# Designing a minibinder against an oyster peptidase C51 domain-containing protein

The surface covered by this 88-residue helical minibinder had three parts: a protruding loop rich in hydrophobic and aromatic side chains, a charged helix beside it, and a greasy helix near the N-terminus. They belonged to a peptidase C51 domain-containing protein from the oyster family, Ostreidae.

Target sequence: MVYSTITALAVGLCFIAQSFAVTKDDIYNEAKKHVGSTKWKLVGNTYKCNIFVDDVFADVGAKCPQRHPLMFWKASPIGANEWGNSNSEYVLRTKCYTHISSVSSKQRGDVIAFPSTSGSGHVGIVSYGNQYISAGDKTVDEKAIPSGKPTTVWRYNYNKQGC

Starting binder: MTRYEKIANFILAVNKYGMSQPMSPEVFAKFDDIAEKLDDLYFEALKYEDDEEAFKKYEKQIKKLLKQAFKLLGLPVKEVDEFFEEIN

The predicted pose of the binder on its target:
């Protein structure tokens, strides 16, 4: 084989990254501390609920689905409607999430999404008391999980190697 | 290491090298576009990991884009051919 800078880099890129295991309380506590924050407020018609979820997971060192994961220089978080797809290739290809088939089986720290055929959908983090935390139009809030609408729940694969 | 993993690692190495280089805004825009197409193609190809004929069609397109990236980055395009020959 003829070596080049790129070929040598591909062969020489071997490192072991050690990370602490993410817990559901890590995710919940990170989301909860932002309640009241305006960091993710609506700007124009750009809703940021999916960015809030991505930021929460990134801040605790967890993997969050990206549309372009090999483009490491920019975030490409999936939208709320994609989180709302229980067969999402973007979520499943991470290998770090398990679909929870019943909303009644939700646990704090789960991702909860409400897909919409007419809009952007909505996504947040399951809390206590049948509530969830999400970026609303003005602030991150904690409010009741709505009933009677399409809902998708994903659980992070805690303690799984590579997650 | 599977063939798919070797290709992903090669794409990632090209991306890491490219992002380590100073680029004009025009060159960066071309690099970013190639990287996006490579990412899309790789993950589409991954859906056909059990269908060698379908995968080979995607592999040909991935190889073509990698050659464009090498040319843009001033790297010897021949080495893309050598990589794919080595992983065969």
């Amino acid at each position: 084989m003829v070596y080049s800078t790129i070929t040598a880099l591909a062969v020489g890129l071997c490192f072991i990254a050690q990370s602490f295991a993410v817990t559901k309380d890590d995710i919940y506590n990170e989301a909860k501390k932002h309640v009241g924050s305006t960091k993710w407020k609506l700007v124009g018609n750009t809703y940021k609920c999916n960015i809030f979820v991505d930021d929460v997971f990134a801040d605790v060192g967890a993997k969050c689905p990206q549309r372009h994961p090999l483009m490491f220089w920019k975030a490409s978080p999936i939208g709320a409607n994609e989180w709302g797809n229980s067969n999402s290739e973007y979520v499943l290809r991470t290998k770090c999430y398990t679909h929870i088939s019943s909303v009644s089986s939700k646990q704090r720290g789960d991702v909860i999404a409400f897909p919409s055929t007419s809009g952007s959908g909505h996504v947040g983090i399951v809390s206590y008391g049948n509530q969830y935390i999400s970026a609303g139009d003005k602030t991150v809030d904690e409010k009741a999980i709505p009933s009677g609408k399409p809902t998708t729940v994903w659980r992070y694969n805690y303690n799984k190697q590579g997650c | 290491m599977t063939r798919y993993e070797k290709i992903a690692n090669f794409i990632l190495a090209v991306n890491k090298y490219g992002m380590s280089q100073p680029m004009s805004p025009e060159v960066f825009a071309k690099f970013d576009d190639i990287a996006e197409k490579l990412d899309d193609l790789y993950f589409e190809a991954l859906k056909y990991e059990d269908d060698e004929e379908a995968f080979k069609k995607y592999e040909k397109q991935i190889k073509k884009l990698l050659k464009q990236a090498f040319k843009l980055l001033g790297l010897p395009v021949k080495e893309v051919d050598e990589f794919f020959e080595e992983i065969n």

The target loop, His68 to Lys74, lay against the binder's first two helices. Target Glu89 and Arg93 met the far end of the second helix, while several hydrophobic binder residues gathered around target Ile6.

Every structure and every effect on binding described here was a computational prediction, and none was measured. Each variant made one substitution in the parent sequence, meaning the best design up to that point.

1. Asp32Glu lengthened an acidic side chain in the binder's second helix that hydrogen-bonded to target Trp73 and formed a salt bridge with Lys74. The substitution was predicted to be tolerated, without a gain, and the parent sequence stayed. Glutamate kept both interactions and also touched target Met71. Elsewhere, binder Tyr42 met target Leu70, and binder Lys47 settled against target Glu89. The site apparently had room for either acid.

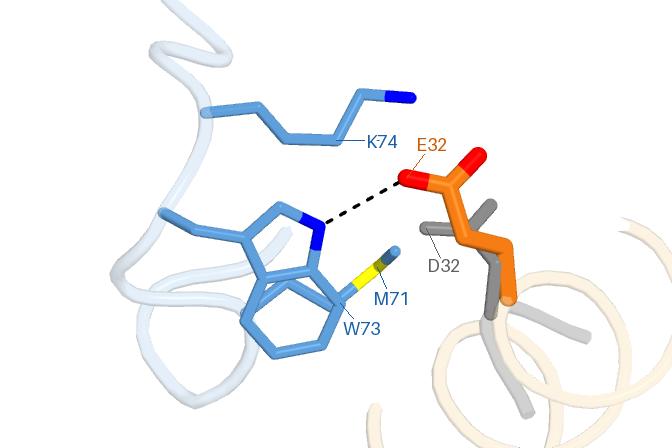
Asp32Glu beside target Met71, Trp73 and Lys74, with the old side chain in gray, the new one in orange and target residues in blue. Here and below, any dashes link polar atoms that lie close in one sampled model; a bond that most other predictions lack is treated as absent in the text.

2. Asp32Tyr put an aromatic ring in place of the same aspartate, the partner of target Trp73 and Lys74. The modelled interaction got much weaker, and the binder could not be placed reliably. Tyrosine cannot supply the salt bridge that both acids made, and its bulk may also have crowded the loop.

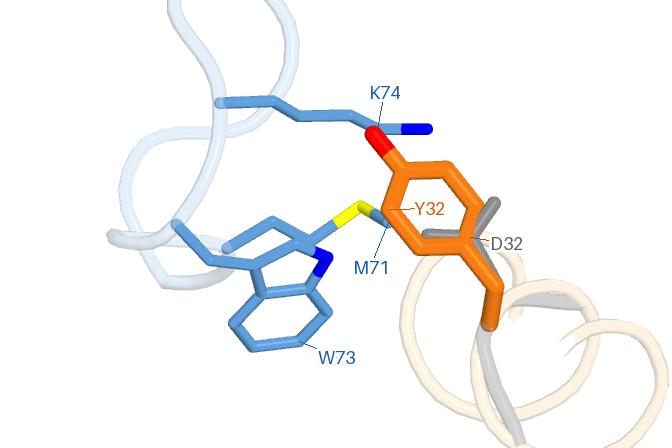
Asp32Tyr with target Met71, Trp73 and Lys74.

3. Phe31Leu changed the neighboring binder residue, whose ring rested against target Trp73. By the model, this variant was far less likely to bind. No dependable arrangement of the two proteins emerged. Leucine is also hydrophobic, so the loss suggested that phenylalanine's reach or flat shape mattered, either against the tryptophan or within the binder.

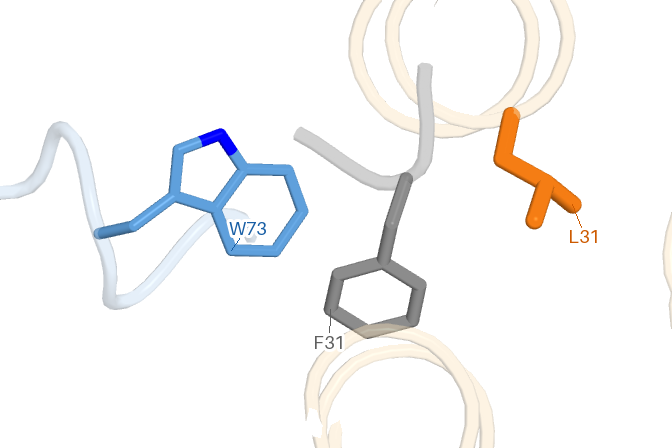
Phe31Leu next to target Trp73.

4. Met19Gln placed an amide in the binder's first helix, where methionine lay against target Phe72 and Trp73. It was computed to be strongly unfavorable, leaving the binding geometry uncertain. The two side chains are similar in length, but a polar amide is costly to remove from water and probably made a poor partner for these aromatic rings.

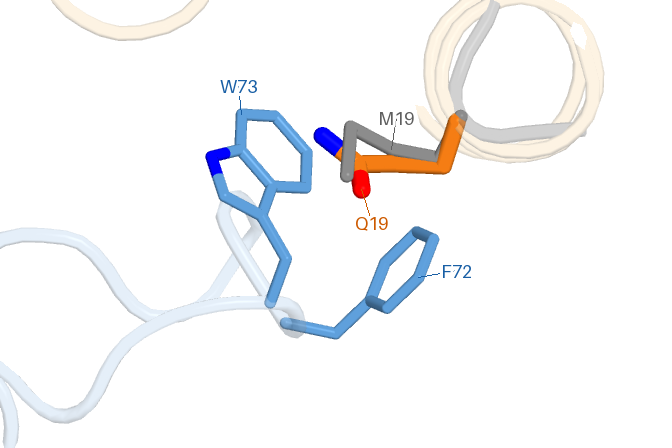
Met19Gln alongside target Phe72 and Trp73.

5. Asp39Gln replaced a second-helix aspartate that touched target His68 and Leu70 and hydrogen-bonded to the Leu70 backbone. The substitution was predicted to diminish binding sharply, and it yielded no trustworthy contacts to inspect. Glutamine can form hydrogen bonds but is neutral, so the negative charge may have been what suited this stretch of the loop.

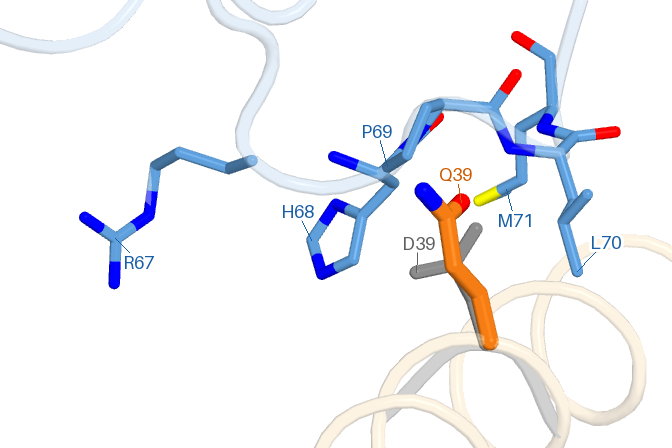
Asp39Gln with the target segment from Arg67 to Met71.

6. Ala13Gly removed a first-helix methyl group that sat against target Ala10. The modelled interaction held about steady, and the substitution was not kept. Glycine only grazed target Leu9 and Ala10, and binder Tyr17 lost its contact with target Ile6. The methyl group seemed to contribute little.

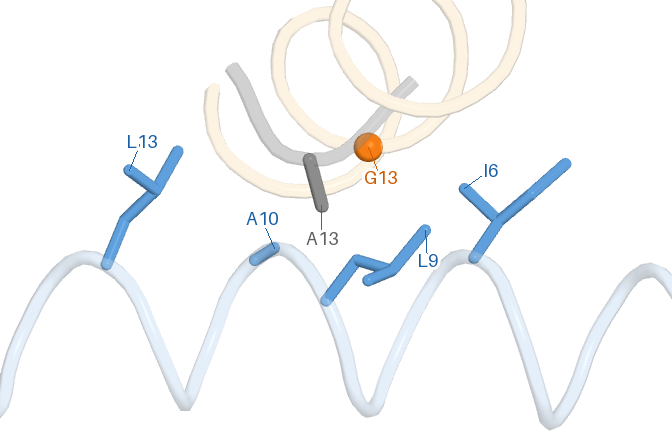
Ala13Gly near target Ile6, Leu9, Ala10 and Leu13.

7. Phe43Arg introduced a positive charge in the second helix, where phenylalanine contacted target Pro69, Leu70 and Arg93. This was predicted to be very damaging, with no clear placement of the binder. The likely costs were the loss of ring packing against proline and leucine, and repulsion from the target's own arginine.

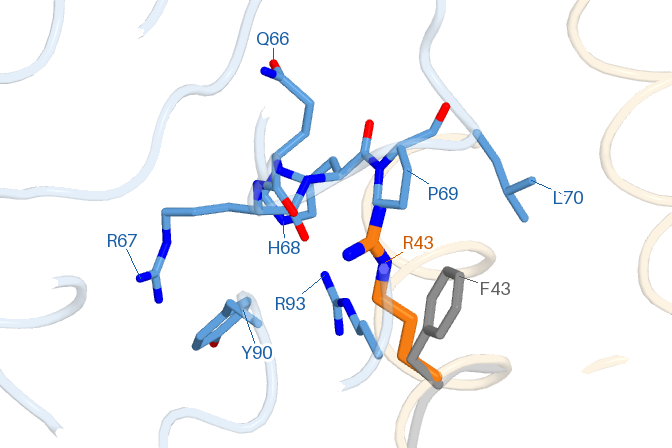
Phe43Arg among target residues including Pro69, Leu70 and Arg93.

8. Phe31Arg exchanged the binder ring beside target Trp73 for a long, charged side chain. The modelled interaction got weaker. Arginine hardly reached Trp73, and binder Phe10 lost target Ile6, although binder Asp32 and Tyr42 gained packing against target Trp73 and Leu70, respectively. Arginine did less harm than leucine had, perhaps because its length and flat tip partly imitated the ring.

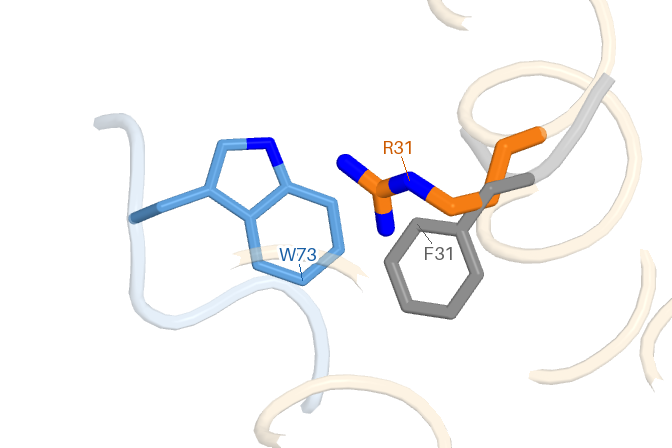
Phe31Arg beside target Trp73.

9. Glu86Asp shortened an acid in the binder's fourth helix that only brushed target Met1. Predicted binding was essentially unchanged, so the parent sequence remained. Aspartate made a similarly faint contact with target Tyr3, consistent with a peripheral position where side-chain length mattered little.

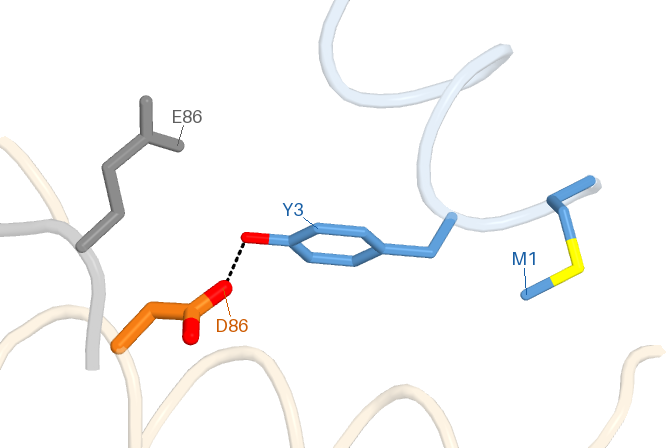
Glu86Asp with target Met1 and Tyr3.

10. Asp39Glu added a methylene group to the binder acid that contacted target His68 and the Leu70 backbone. It was predicted to boost binding, and this variant became the parent sequence. Glutamate preserved the old contacts, added a hydrogen bond to target His68 and reached Met71. Binder Tyr42 now touched target Leu70, while target Lys95 gained packing from binder Leu46 and a salt bridge from binder Glu49. Binder Glu36 and Asp40 gave up contacts with His68. Because the similarly sized glutamine had fared so poorly, the benefit probably required extra reach and negative charge together.

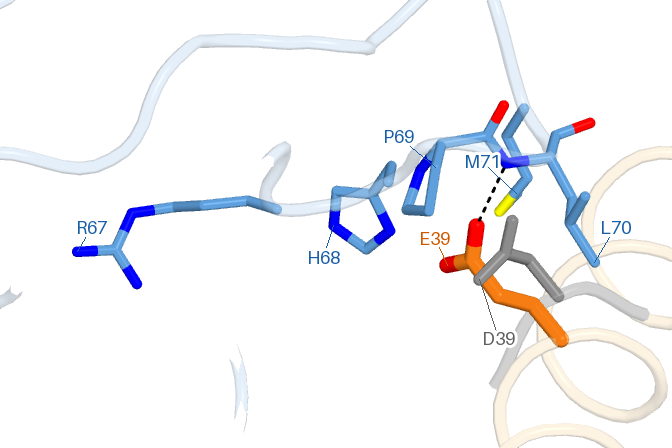
Asp39Glu with the target segment from Arg67 to Met71.

11. Lys57Val, made with Glu39 now in place, altered a third-helix residue that had no consistent contact with the target. The variant was about as likely to bind as its parent, by the model, and was not carried forward. Valine made no lasting contact either, which probably explained the indifference.

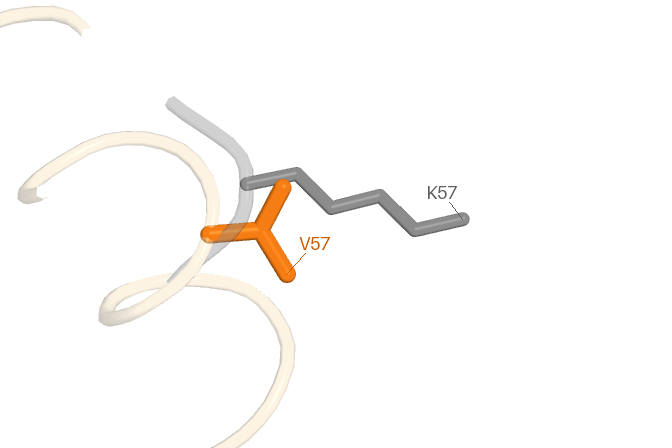
Lys57Val on the binder, with no target residue close enough to draw.

12. Ala35Ser added a hydroxyl to a small second-helix residue nestled against target Met71 and Trp73. The effect was computed to be highly unfavorable, and the model found no convincing complex. A plausible reason was that this snug, nonpolar spot offered the hydroxyl neither space nor a hydrogen-bonding partner.

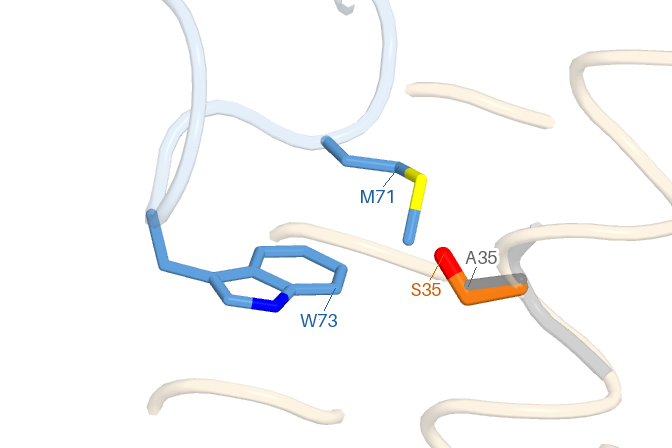
Ala35Ser next to target Met71 and Trp73.

13. Phe10Ala removed a first-helix ring that, in the current parent, leaned on the target's Ala10. Predicted binding fell steeply, and the binder's position became uncertain. A methyl group could not fill the same volume, so the substitution may have left a gap against the target's N-terminal helix or loosened the binder's own core.

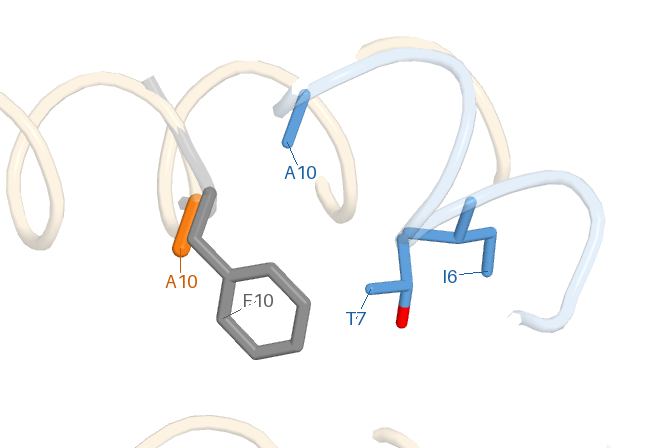
Binder Phe10Ala near target Ile6, Thr7 and Ala10.

14. Phe43Glu put an acid where the binder's ring lay against target Pro69 and Arg93. By the model, binding became much less likely, with no reliable structure for the complex. Glutamate could in principle have paired with Arg93, yet both charges had now done badly here. Loss of the hydrophobic ring was the simplest shared explanation.

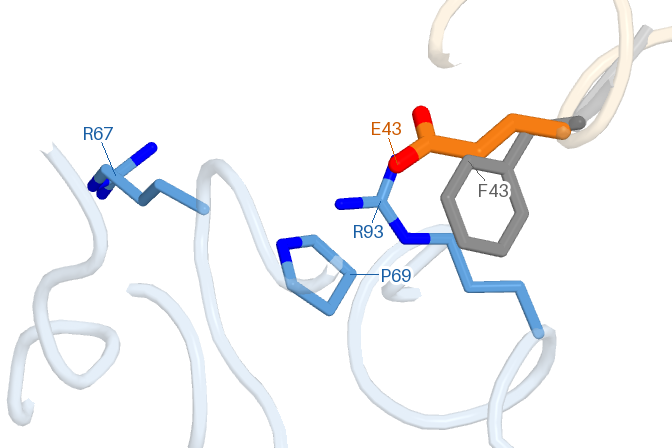
Phe43Glu with target Arg67, Pro69 and Arg93.

15. Glu79Leu replaced a fourth-helix glutamate that touched and hydrogen-bonded to target Ser4. It was predicted to be tolerated but did not displace the parent sequence. Leucine rested on target Tyr3 instead, and binder Tyr17 lost contact with target Ile6. The new hydrophobic contact may have roughly offset what was given up.

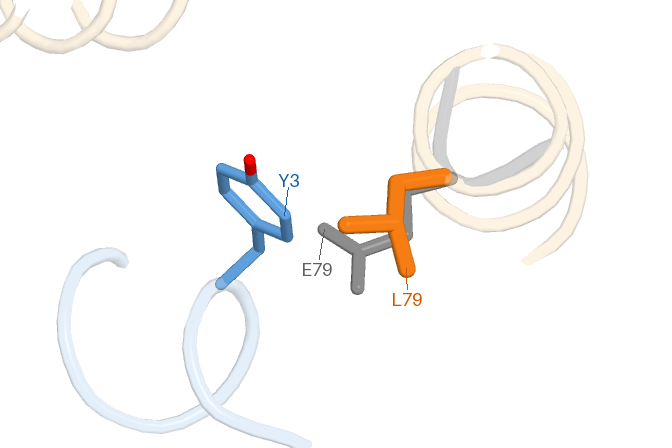
Glu79Leu beside target Tyr3.

16. Glu49Lys reversed the charge of a binder loop residue that formed a salt bridge with target Lys95. The modelled interaction became far weaker, and no well-defined binding mode remained. Setting one lysine opposite another probably turned an attraction into a repulsion.

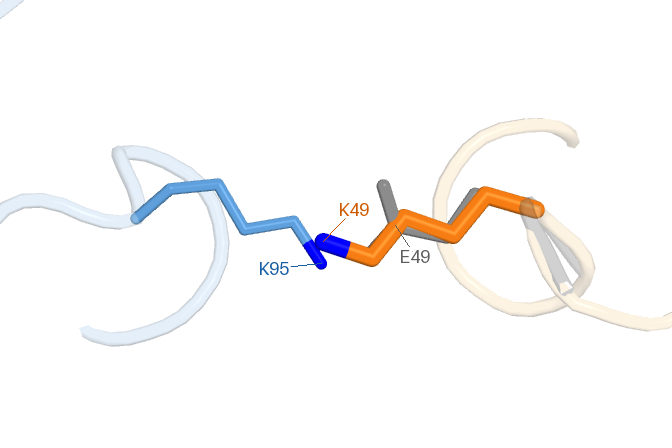
Glu49Lys with target Lys95.

17. Phe70Tyr added a hydroxyl to a ring in the binder's third helix that made only glancing contact with target Ile6. The substitution was predicted to be severely damaging, and the model could not settle on a complex. So faint a contact did not explain the result, though the hydroxyl might have disturbed packing inside the binder.

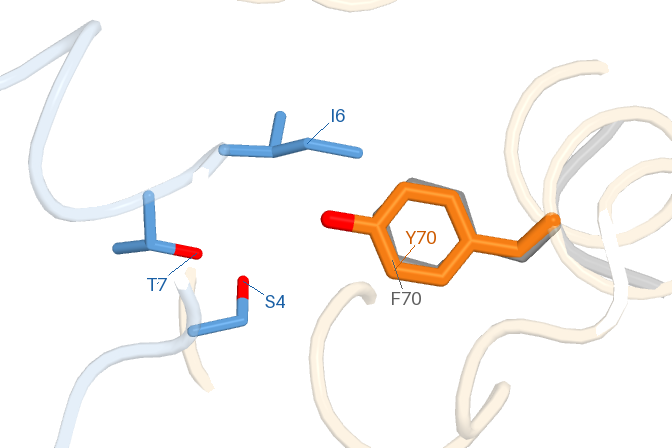
Phe70Tyr near target Ser4, Ile6 and Thr7.

18. Leu12Lys placed a charged side chain in the first helix, where leucine touched target Leu70 in the current parent. It was predicted to be advantageous and was kept. Lysine still lay against Leu70, presumably through its hydrocarbon stem. Binder Glu36 gained a salt bridge with target Lys74, while binder Lys16 lost contact with target Phe72. Lys12 itself made no new contact, so the benefit may have been indirect.

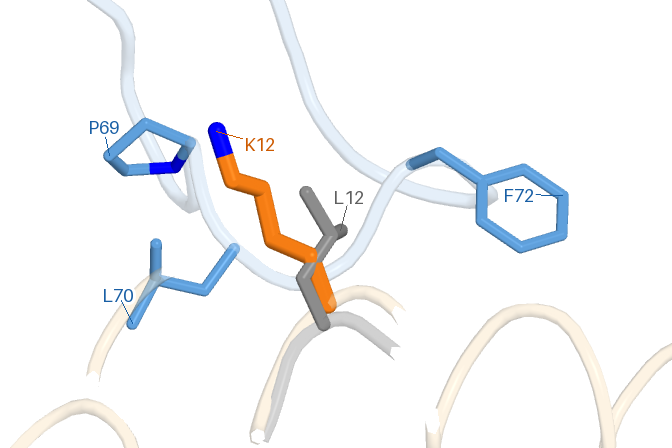
Leu12Lys alongside target Pro69, Leu70 and Phe72.

The best design overall was variant 18, which combined Asp39Glu and Leu12Lys. Its modelled interaction was far stronger than that of the starting binder, and its interface was predicted with confidence.

Final binder: MTRYEKIANFIKAVNKYGMSQPMSPEVFAKFDDIAEKLEDLYFEALKYEDDEEAFKKYEKQIKKLLKQAFKLLGLPVKEVDEFFEEIN

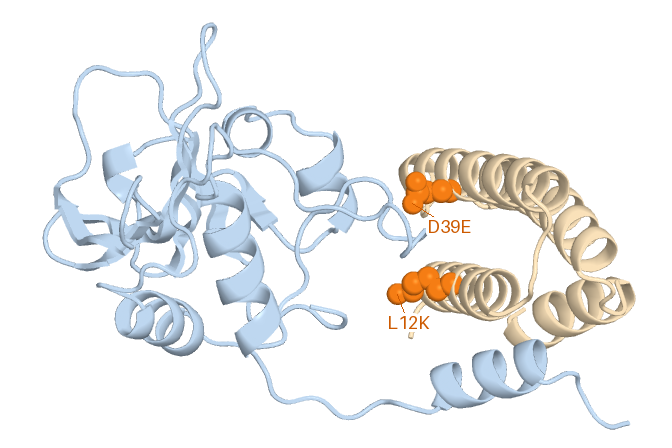
The whole final complex, with the target in pale blue, the binder in pale orange and the side chains from Leu12Lys and Asp39Glu as orange spheres.

The predictions favored a close hydrophobic fit around the target loop. Binder Met19, Phe28, Phe31 and Ala35 surrounded target Trp73, and the substitutions pointed to a nonpolar chain at position 19, an aromatic ring at 31 and a small nonpolar residue at 35. Binder Phe43, which spanned target Pro69, Leu70 and Arg93, was preferred over either charge. Binder Ile11, Asn15 and Tyr42 also met Leu70 but, like Phe28, were never varied. At position 12, lysine was favored over leucine.

The model also favored well-placed acids on the binder: aspartate or glutamate at 32 for target Trp73 and Lys74, glutamate at 39 for target His68 and the Leu70 backbone, and glutamate at 49 for target Lys95. Toward the target's N-terminal helix, it preferred phenylalanine at binder positions 10 and 70, possibly in part to support the fold. Binder positions 13, 57, 79 and 86 each accepted the one substitution tried.

The changes to avoid, by these predictions, were neutralizing the binder's acids at 32 and 39, reversing the charge at 49, giving up the rings at 10, 31 and 43, and adding polarity at 19, 35 or 70.